# Reading an antibody interface on a helix-turn-helix protein

The target is a helix-turn-helix domain protein from Spirochaetota, possibly one domain of a longer chain. Its site is a largely helical surface rich in acidic side chains, bordered by short stretches of loop and strand.

Target sequence: MNRIVHEQSRLKILVHLSAAEAVSFPELKEALGMTAGNLSIQLKTLEENGYIESEKSFVDNKPRTNLRITEAGRDALVEYLEEMEALLASLKKGNGGRS

Starting antibody Fv: VH: EVQLVQSGAEVKKPGASVKVSCKASGYTSTFYKIYWVRQAPGQGLEWIGEIIVISGRTNFNEKFKSRATLTVDTSTSTAYLELSSLRSEDTAVYYCARGAYFAYWGQGTLVTVSS VL: DIQMTQSPSSLSASVGDRVTITCKASQNVYKHVAWFQQKPGKAPKGLIYSASKLQSGVPSRFSGSGSGTDFTLTISSLQPEDFATYYCQQYLSSPRTFGQGTKVEIK

Predicted complex (target, then binder):
Amino acid sequence: MNRIVHEQSRLKILVHLSAAEAVSFPELKEALGMTAGNLSIQLKTLEENGYIESEKSFVDNKPRTNLRITEAGRDALVEYLEEMEALLASLKKGNGGRS
Amino acid sequence: EVQLVQSGAEVKKPGASVKVSCKASGYTSTFYKIYWVRQAPGQGLEWIGEIIVISGRTNFNEKFKSRATLTVDTSTSTAYLELSSLRSEDTAVYYCARGAYFAYWGQGTLVTVSS
Amino acid sequence: DIQMTQSPSSLSASVGDRVTITCKASQNVYKHVAWFQQKPGKAPKGLIYSASKLQSGVPSRFSGSGSGTDFTLTISSLQPEDFATYYCQQYLSSPRTFGQGTKVEIK
């Protein structure tokens, strides 16, 4: 199990970004109900693993940082989903005689 | 446990097309991504492309993008690679692979293109 | 494209020897490297993913290490069944690229 992806906040970040093209920091913070400090820490961890990237842009001549999931991040999320399905299937087979 | 069983060897003439199948078993009919890789005789491994089952999205090695088509039939748990406009340099063993980081590989399908 | 350069291209070793194969990426791939074993006439078999994590069912004599650009596959005590060609592969981004392979021959 990928520990970086399995952590609750980082998993939520990756899932949210996988559904969107790019999301600003304030938008992501609001969507996930996180503090700015915690979100910043989790984004740094994801970026250090190559799972997200930041992109600077300008809206009305003001700087804006947008976040997007990378190809590696999408792959890691897919792998996580496959492992979870395999774990669930294993649990159901092992418990088949229990009830 | 995932097993990938590929279709049999093919002999084609230049300009023809080939369609290789890859049937998955071992999971409850759900798989998320299929990779395709080929190996020319005596050569190394070359990634062709991949398909993400849930979305149908594909990524290709640019070398093959104009000639390759990837599809999946979820009702039969079967993935397909179709390669058109075959040339002699397309002679290779074609593999499908599944699981994160290419964990499971099919047995390979030899495609021979003779001029 | 990210190049993966393996060395050596081939080696000969005795049963019980420690074997080390290296792979260098042309740019930072973090830990997104896998290693494969291929025997003549057979499909490749996954050994290592995420640079250092063992695939299920792979003997513990196999290990991987590295991050960034430099990666190593180690076989701690070579066995007769380890005769094969070994490939590294980066999966950070498309196109996925493989090293050229390292042929391990048993004396």

Numbering is sequential along each chain, and antibody residues are marked VH or VL. All structures and outcomes here come from computation, and none has been measured in an experiment. Each mutant is built on and compared with the working design, the best one so far.

## The VL loops and CDR-H3

VH G99I + VL R96Y is computed to be strongly unfavorable. VL Arg96, in CDR-L3, forms salt bridges with the target's Glu71 and Asp75, while VH Gly99, in CDR-H3, only grazes target Glu82. The mutant cannot be placed reliably on the target. Lost charge pairing is a plausible cause, but so is added bulk in CDR-H3.

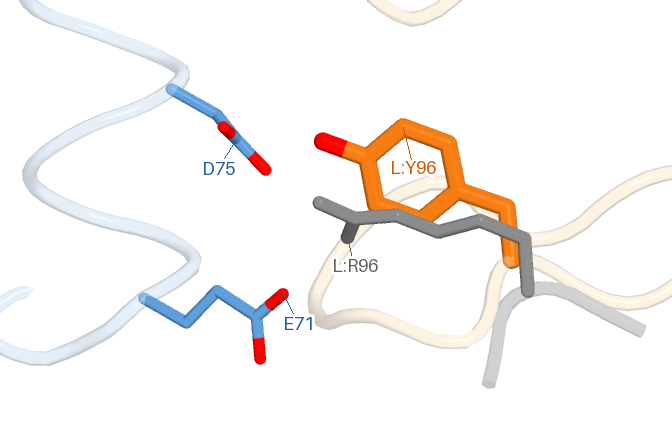
VL R96Y is overlaid on the earlier pose near target Glu71 and Asp75, with the old side chain gray, the new one orange and target residues blue. Each close-up shows one of several predicted models, with close polar atoms joined by dashes; a bond that most other predictions lack is treated as absent in the text.

VL R96T alone is predicted to destabilize the complex severely. Again the model finds no dependable binding arrangement, and this time one replacement is responsible. Threonine is short and neutral, so it presumably cannot stand in for a long cation that engages two carboxylates.

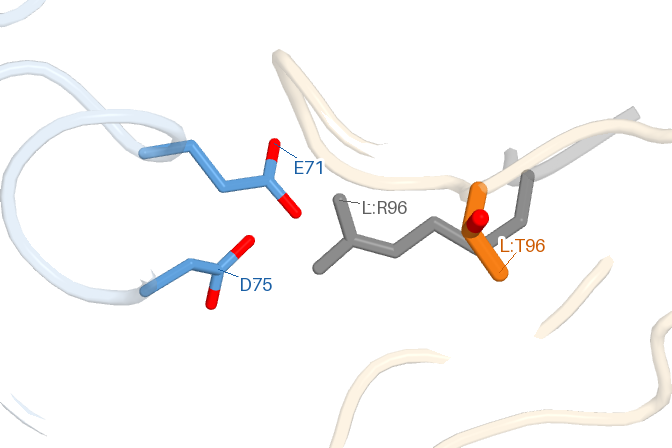
VL R96T is overlaid on the earlier pose beside target Glu71 and Asp75.

With VL S94D + VL R96K, the modelled interface deteriorates. The docking is uncertain, so only the old contacts guide us. Lysine keeps the charge but lacks arginine's broad hydrogen-bonding head. Aspartate puts a negative charge where VL Ser94 hydrogen-bonds to target Glu71. Either could hurt.

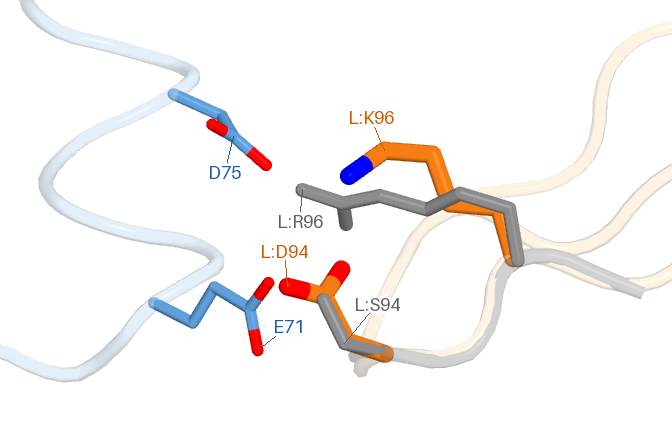
VL S94D + VL R96K is overlaid on the earlier pose near target Glu71 and Asp75.

VL S93E + VL R96A is computed to be highly unfavorable. No trustworthy placement emerges. Alanine cannot form the two salt bridges, and glutamate adds an acid where VL Ser93 brushes target Glu71. The starting Fv remains the working design.

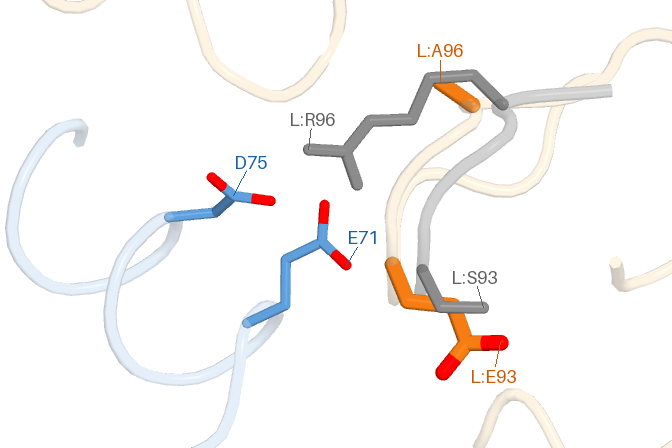
VL S93E + VL R96A is overlaid on the earlier pose near target Glu71 and Asp75.

VH A100N + VL H32Y is predicted to destabilize the complex. VH Ala100 rests against target Glu79, while VL His32, in CDR-L1, hydrogen-bonds to the backbone of target Asn49 and packs against Tyr51. Both new side chains are larger and might crowd these contacts, but the mutant's orientation is too uncertain to tell.

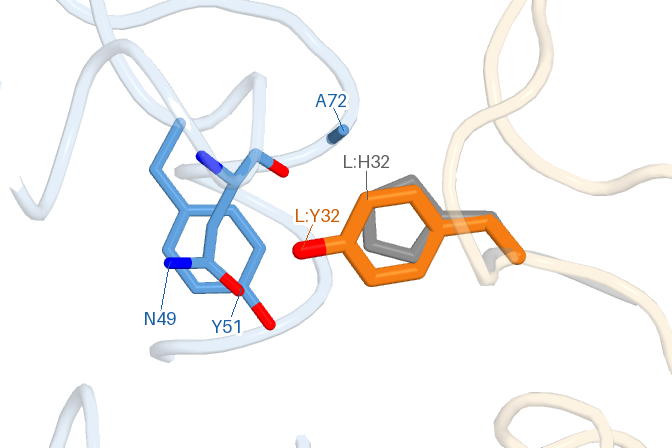
VL H32Y is overlaid on the earlier pose beside target Asn49, Tyr51 and Ala72.

## CDR-H2 and the surface around Arg74

With VH R57Y, the modelled interface improves. VH Arg57, in CDR-H2, holds its positive charge close to the target's Arg74, whereas tyrosine packs against that residue. An aromatic ring suits an arginine neighbor, and here it probably trades uncompensated repulsion for useful contact. This mutant becomes the working design.

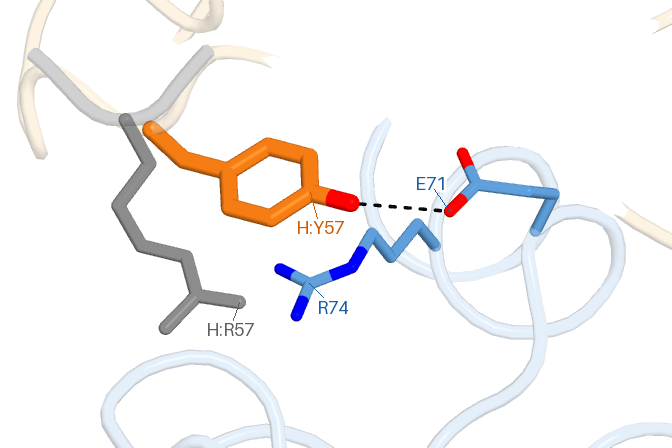
VH R57Y is shown near target Glu71 and Arg74, with the old binder overlaid on the new pose.

VH Y35W + VH I52F is computed to be strongly unfavorable. VH Tyr35, in CDR-H1, hydrogen-bonds to target Asp75, and VH Ile52, in CDR-H2, lightly touches Arg74. Neither new ring keeps a consistent target contact, and the Fv docks differently. The added bulk or the lost hydroxyl may be responsible.

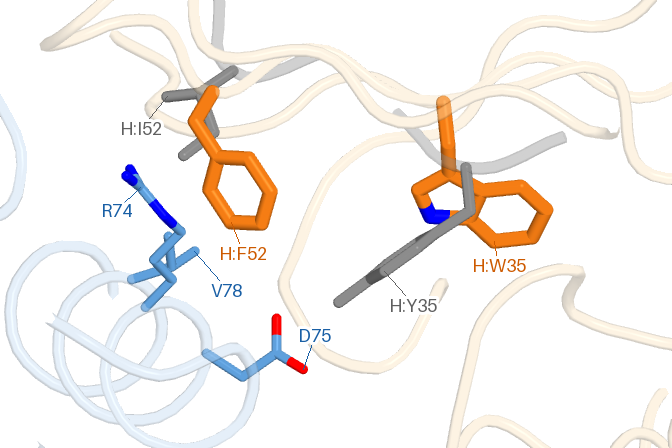
VH Y35W + VH I52F is shown with target Arg74, Asp75 and Val78.

VH T58I + VL S93N is predicted to stabilize the complex. VH position 58 makes no lasting target contact before or after. In CDR-L3, VL Ser93 only skims target Glu71, but asparagine hydrogen-bonds to Glu53 and to the Glu71 backbone. Its longer, neutral amide is the likelier contributor, although the pair does not establish that. Both replacements are carried forward.

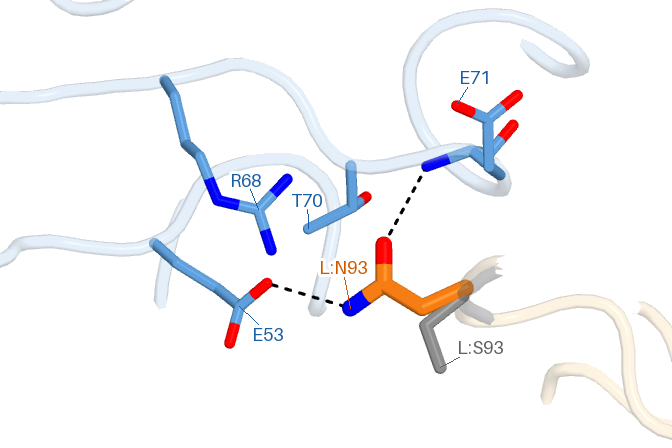
VL S93N is shown with target Glu53, Arg68, Thr70 and Glu71.

VH S55L + VH A100S is computed to be favorable. VH Ser55 has no stable target contact, whereas leucine packs against Arg74, whose long aliphatic stem suits a nonpolar partner. VH Ser100 sits against target Glu79 as alanine did, and elsewhere VH Ser29 gains a hydrogen bond to Glu82. The credit cannot be divided, and both replacements join the working design.

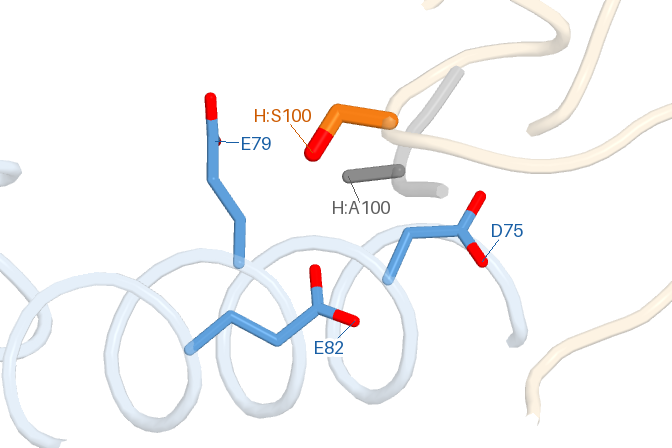
VH A100S is shown with target Asp75, Glu79 and Glu82.

VH I52L + VH Y57R leaves the modelled interface about as good as before. Leucine preserves isoleucine's packing on target Arg74 and Val78. VH Tyr57 by now hydrogen-bonds to target Glu71 and Arg74. The returning arginine gives up those bonds and brings back the like charge, but it packs on Arg74 and forms a salt bridge with Glu71. That compensation may explain why it is tolerated in this setting. The working design keeps VH Ile52 and Tyr57.

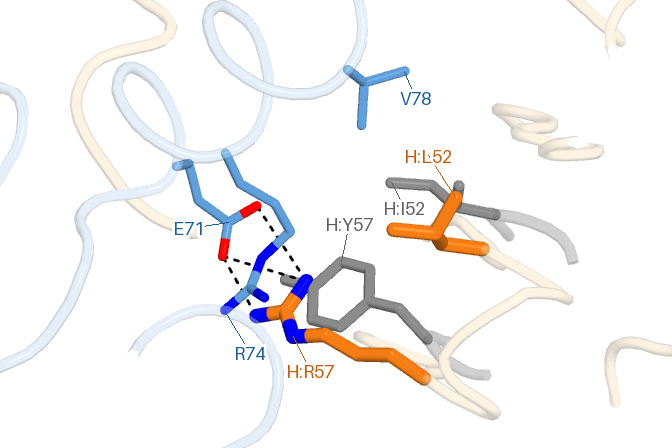
VH I52L + VH Y57R is shown with target Glu71, Arg74 and Val78.

## The CDR3 loops and the acidic helix

VH S100F + VL L92F is computed to be neutral and is not kept. VH Phe100 still lies against target Glu79. VL Phe92 retains leucine's packing on target Gly50 and Thr70 and its backbone hydrogen bonds with Glu71 and Ala72, while also reaching Glu53. VH Lys33 gains a salt bridge to Glu79 and VL Ser94 packs on Glu71, but VH Tyr101 loses its hydrogen bond to Glu79. The gains and loss may simply balance.

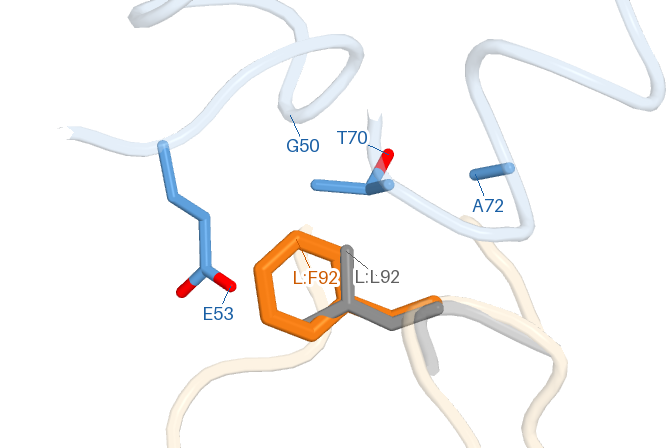
VL L92F is shown with target Gly50, Glu53, Thr70 and Ala72.

VH E50Y + VL S94T is predicted to leave stability essentially unchanged. VH Glu50, in CDR-H2, sits near the like charges of target Glu71 and Asp75, and tyrosine replaces that arrangement with a hydrogen bond to Glu71. VL position 94 makes only glancing contact either way. Meanwhile VH Lys33 trades target Asp75 for Glu79 and Glu82, and VH Tyr57 loses its hydrogen bond to Arg74. Such rearrangements may cancel the relief, and the pair is set aside.

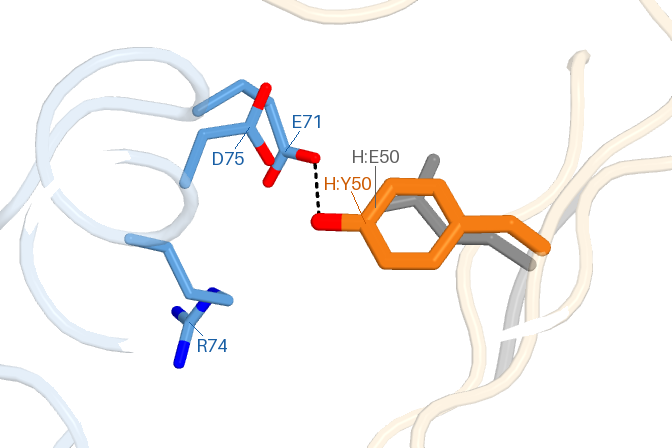
VH E50Y is shown with target Glu71, Arg74 and Asp75.

## The CDR1 loops and their neighbors

The modelled interface deteriorates with VH Y101V + VL Y30Q. VH Tyr101 packs on target Asp75 and Glu79 and hydrogen-bonds to the latter, whereas valine scarcely reaches Asp75. VL Tyr30 covers target Glu48, Asn49 and Gly50, whereas glutamine offers a hydrogen bond to the Gly50 backbone. New hydrogen bonds elsewhere apparently do not make up for the lost aromatic surface, though the cost cannot be assigned to either ring.

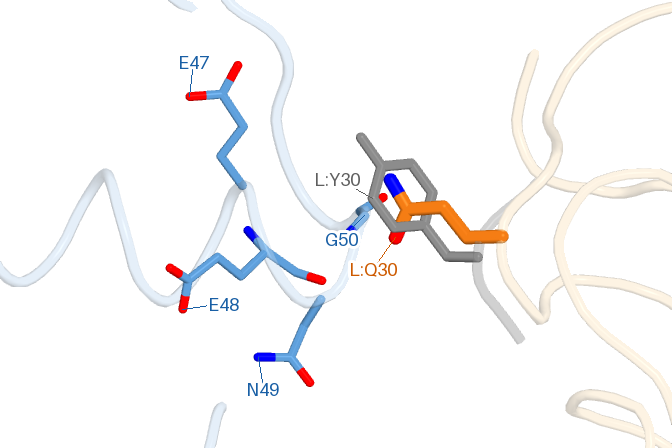
VL Y30Q is shown with target Glu47, Glu48, Asn49 and Gly50.

VH F31W is computed to make no real difference. VH Phe31, in CDR-H1, packs against target Val78, Leu81, Glu82 and Glu85, while tryptophan retains only Leu81 and Glu82. VH Ser100 gains a hydrogen bond to Glu79 as VH Tyr27 loses one to Glu82. The larger ring seems to fit without adding anything, so phenylalanine stays.

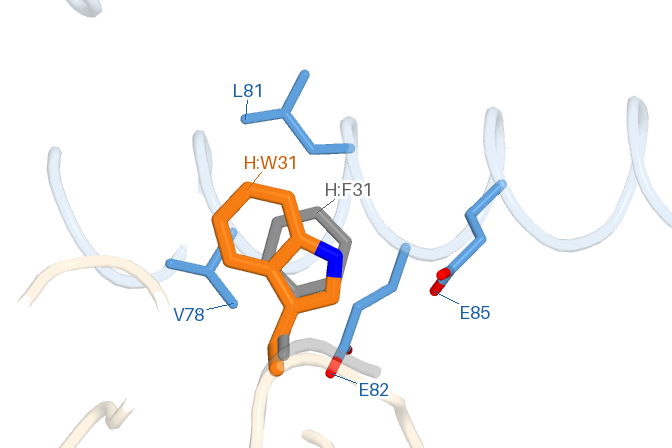
VH F31W is shown with target Val78, Leu81, Glu82 and Glu85.

With VL H32N, the modelled interface holds steady. Asparagine keeps histidine's hydrogen bond to the target Asn49 backbone and its packing on Ala72, losing the contact with Tyr51. This suggests that a compact hydrogen-bonding group is enough here. The working design retains histidine.

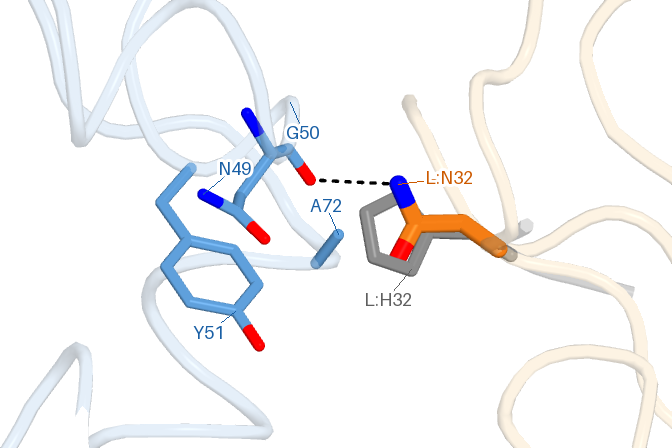
VL H32N is shown with target Asn49, Gly50, Tyr51 and Ala72.

VL Y91H + VL N93S is predicted to be neutral and is not adopted. VL His91 loses tyrosine's packing on target Ala72 but keeps the backbone hydrogen bond. VL Ser93 gives up asparagine's bonds to target Glu53 and Glu71 and its packing on Thr70. The contacts do not explain why these losses cost so little, and the result cautions against crediting VL Asn93 alone for the earlier gain.

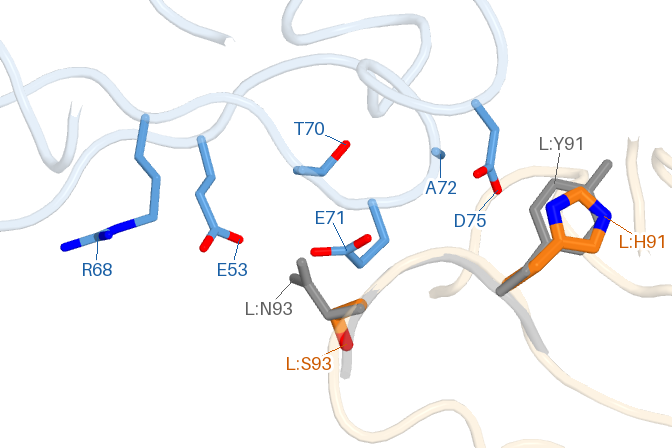
VL Y91H + VL N93S is shown with target Glu53, Arg68, Thr70, Glu71, Ala72 and Asp75.

VH T30R + VL Y91H brings no appreciable computed change. VH Thr30 packs on target Glu85 and hydrogen-bonds to it through both backbone and side chain. Arginine, despite its complementary charge, hardly meets Glu85, and VH Tyr27 and Ser29 lose their bonds to Glu82. VL His91 again keeps its backbone bond to Ala72. Why the losses are tolerated is unclear, and neither replacement is retained.

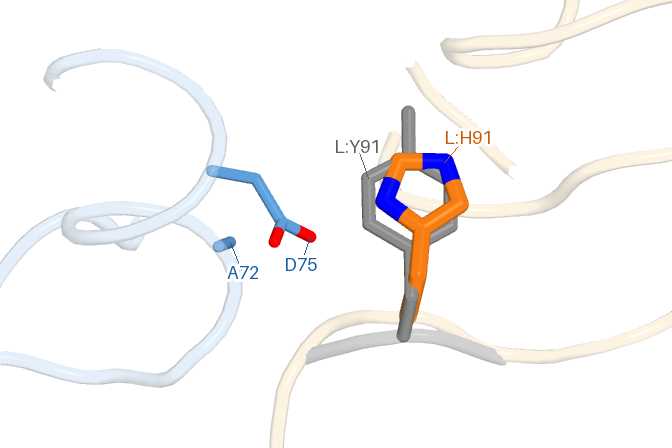
VL Y91H is shown with target Ala72 and Asp75.

VH S29Y + VL Y30L is predicted to destabilize the complex. VH Ser29 hydrogen-bonds to target Glu82 and packs against it, whereas tyrosine finds no regular partner. VL Leu30 only brushes the Glu48 to Gly50 stretch that VL Tyr30 covers. Both mutants lacking that ring fare worse, which suggests a preference for a flat aromatic, though each carries a second replacement.

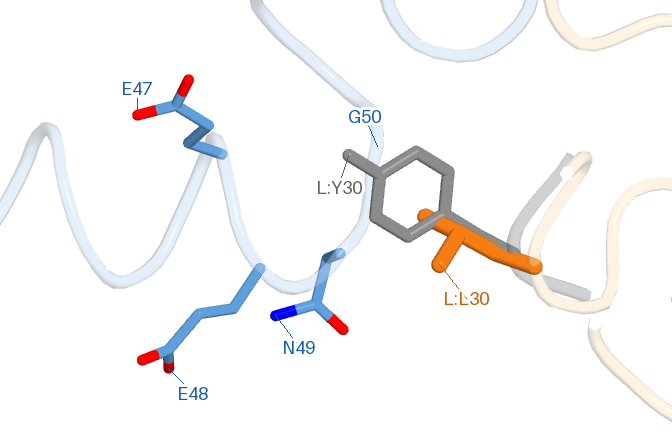
VL Y30L is shown with target Glu47, Glu48, Asn49 and Gly50.

## The resulting complex

The best design overall carries VH S55L + VH R57Y + VH T58I + VH A100S + VL S93N. It is computed to be far more favorable than the starting Fv, and its interface is predicted with confidence.

Final sequence: VH: EVQLVQSGAEVKKPGASVKVSCKASGYTSTFYKIYWVRQAPGQGLEWIGEIIVILGYINFNEKFKSRATLTVDTSTSTAYLELSSLRSEDTAVYYCARGSYFAYWGQGTLVTVSS VL: DIQMTQSPSSLSASVGDRVTITCKASQNVYKHVAWFQQKPGKAPKGLIYSASKLQSGVPSRFSGSGSGTDFTLTISSLQPEDFATYYCQQYLNSPRTFGQGTKVEIK

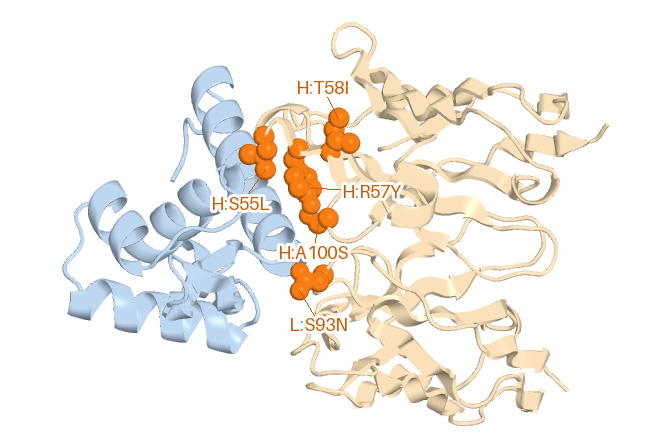
The whole final complex has the target in pale blue, the binder in pale orange and side chains that differ from the start as orange spheres.

## What this target wants

The predictions most clearly favor arginine at VL 96, paired with target Glu71 and Asp75. VH Lys33 also bridges to Asp75, and the backbone of VL 91 and 92 bonds to Glu71 and Ala72, an arrangement that survives the side-chain changes tried there.

Around target Arg74, the models favor packing from tyrosine at VH 57 and aliphatic residues at VH 52 and 55, although leucine at 55 is never tested alone. Paired mutants point to keeping tyrosines at VL 30, over the target's Glu48 to Gly50, and at VH 101, against Asp75 and Glu79. An aromatic at VH 31 covers target Leu81 and Glu82, and compact, neutral hydrogen-bonding side chains suit VH 29, VL 32 and VL 93.

The predictions argue against replacing VL Arg96 or placing a positive charge by target Arg74 without an acidic partner. More tentatively, they disfavor acids at VL 93 and 94, large rings at VH 35 and 52 together, and exchanging the contacting tyrosines for smaller residues.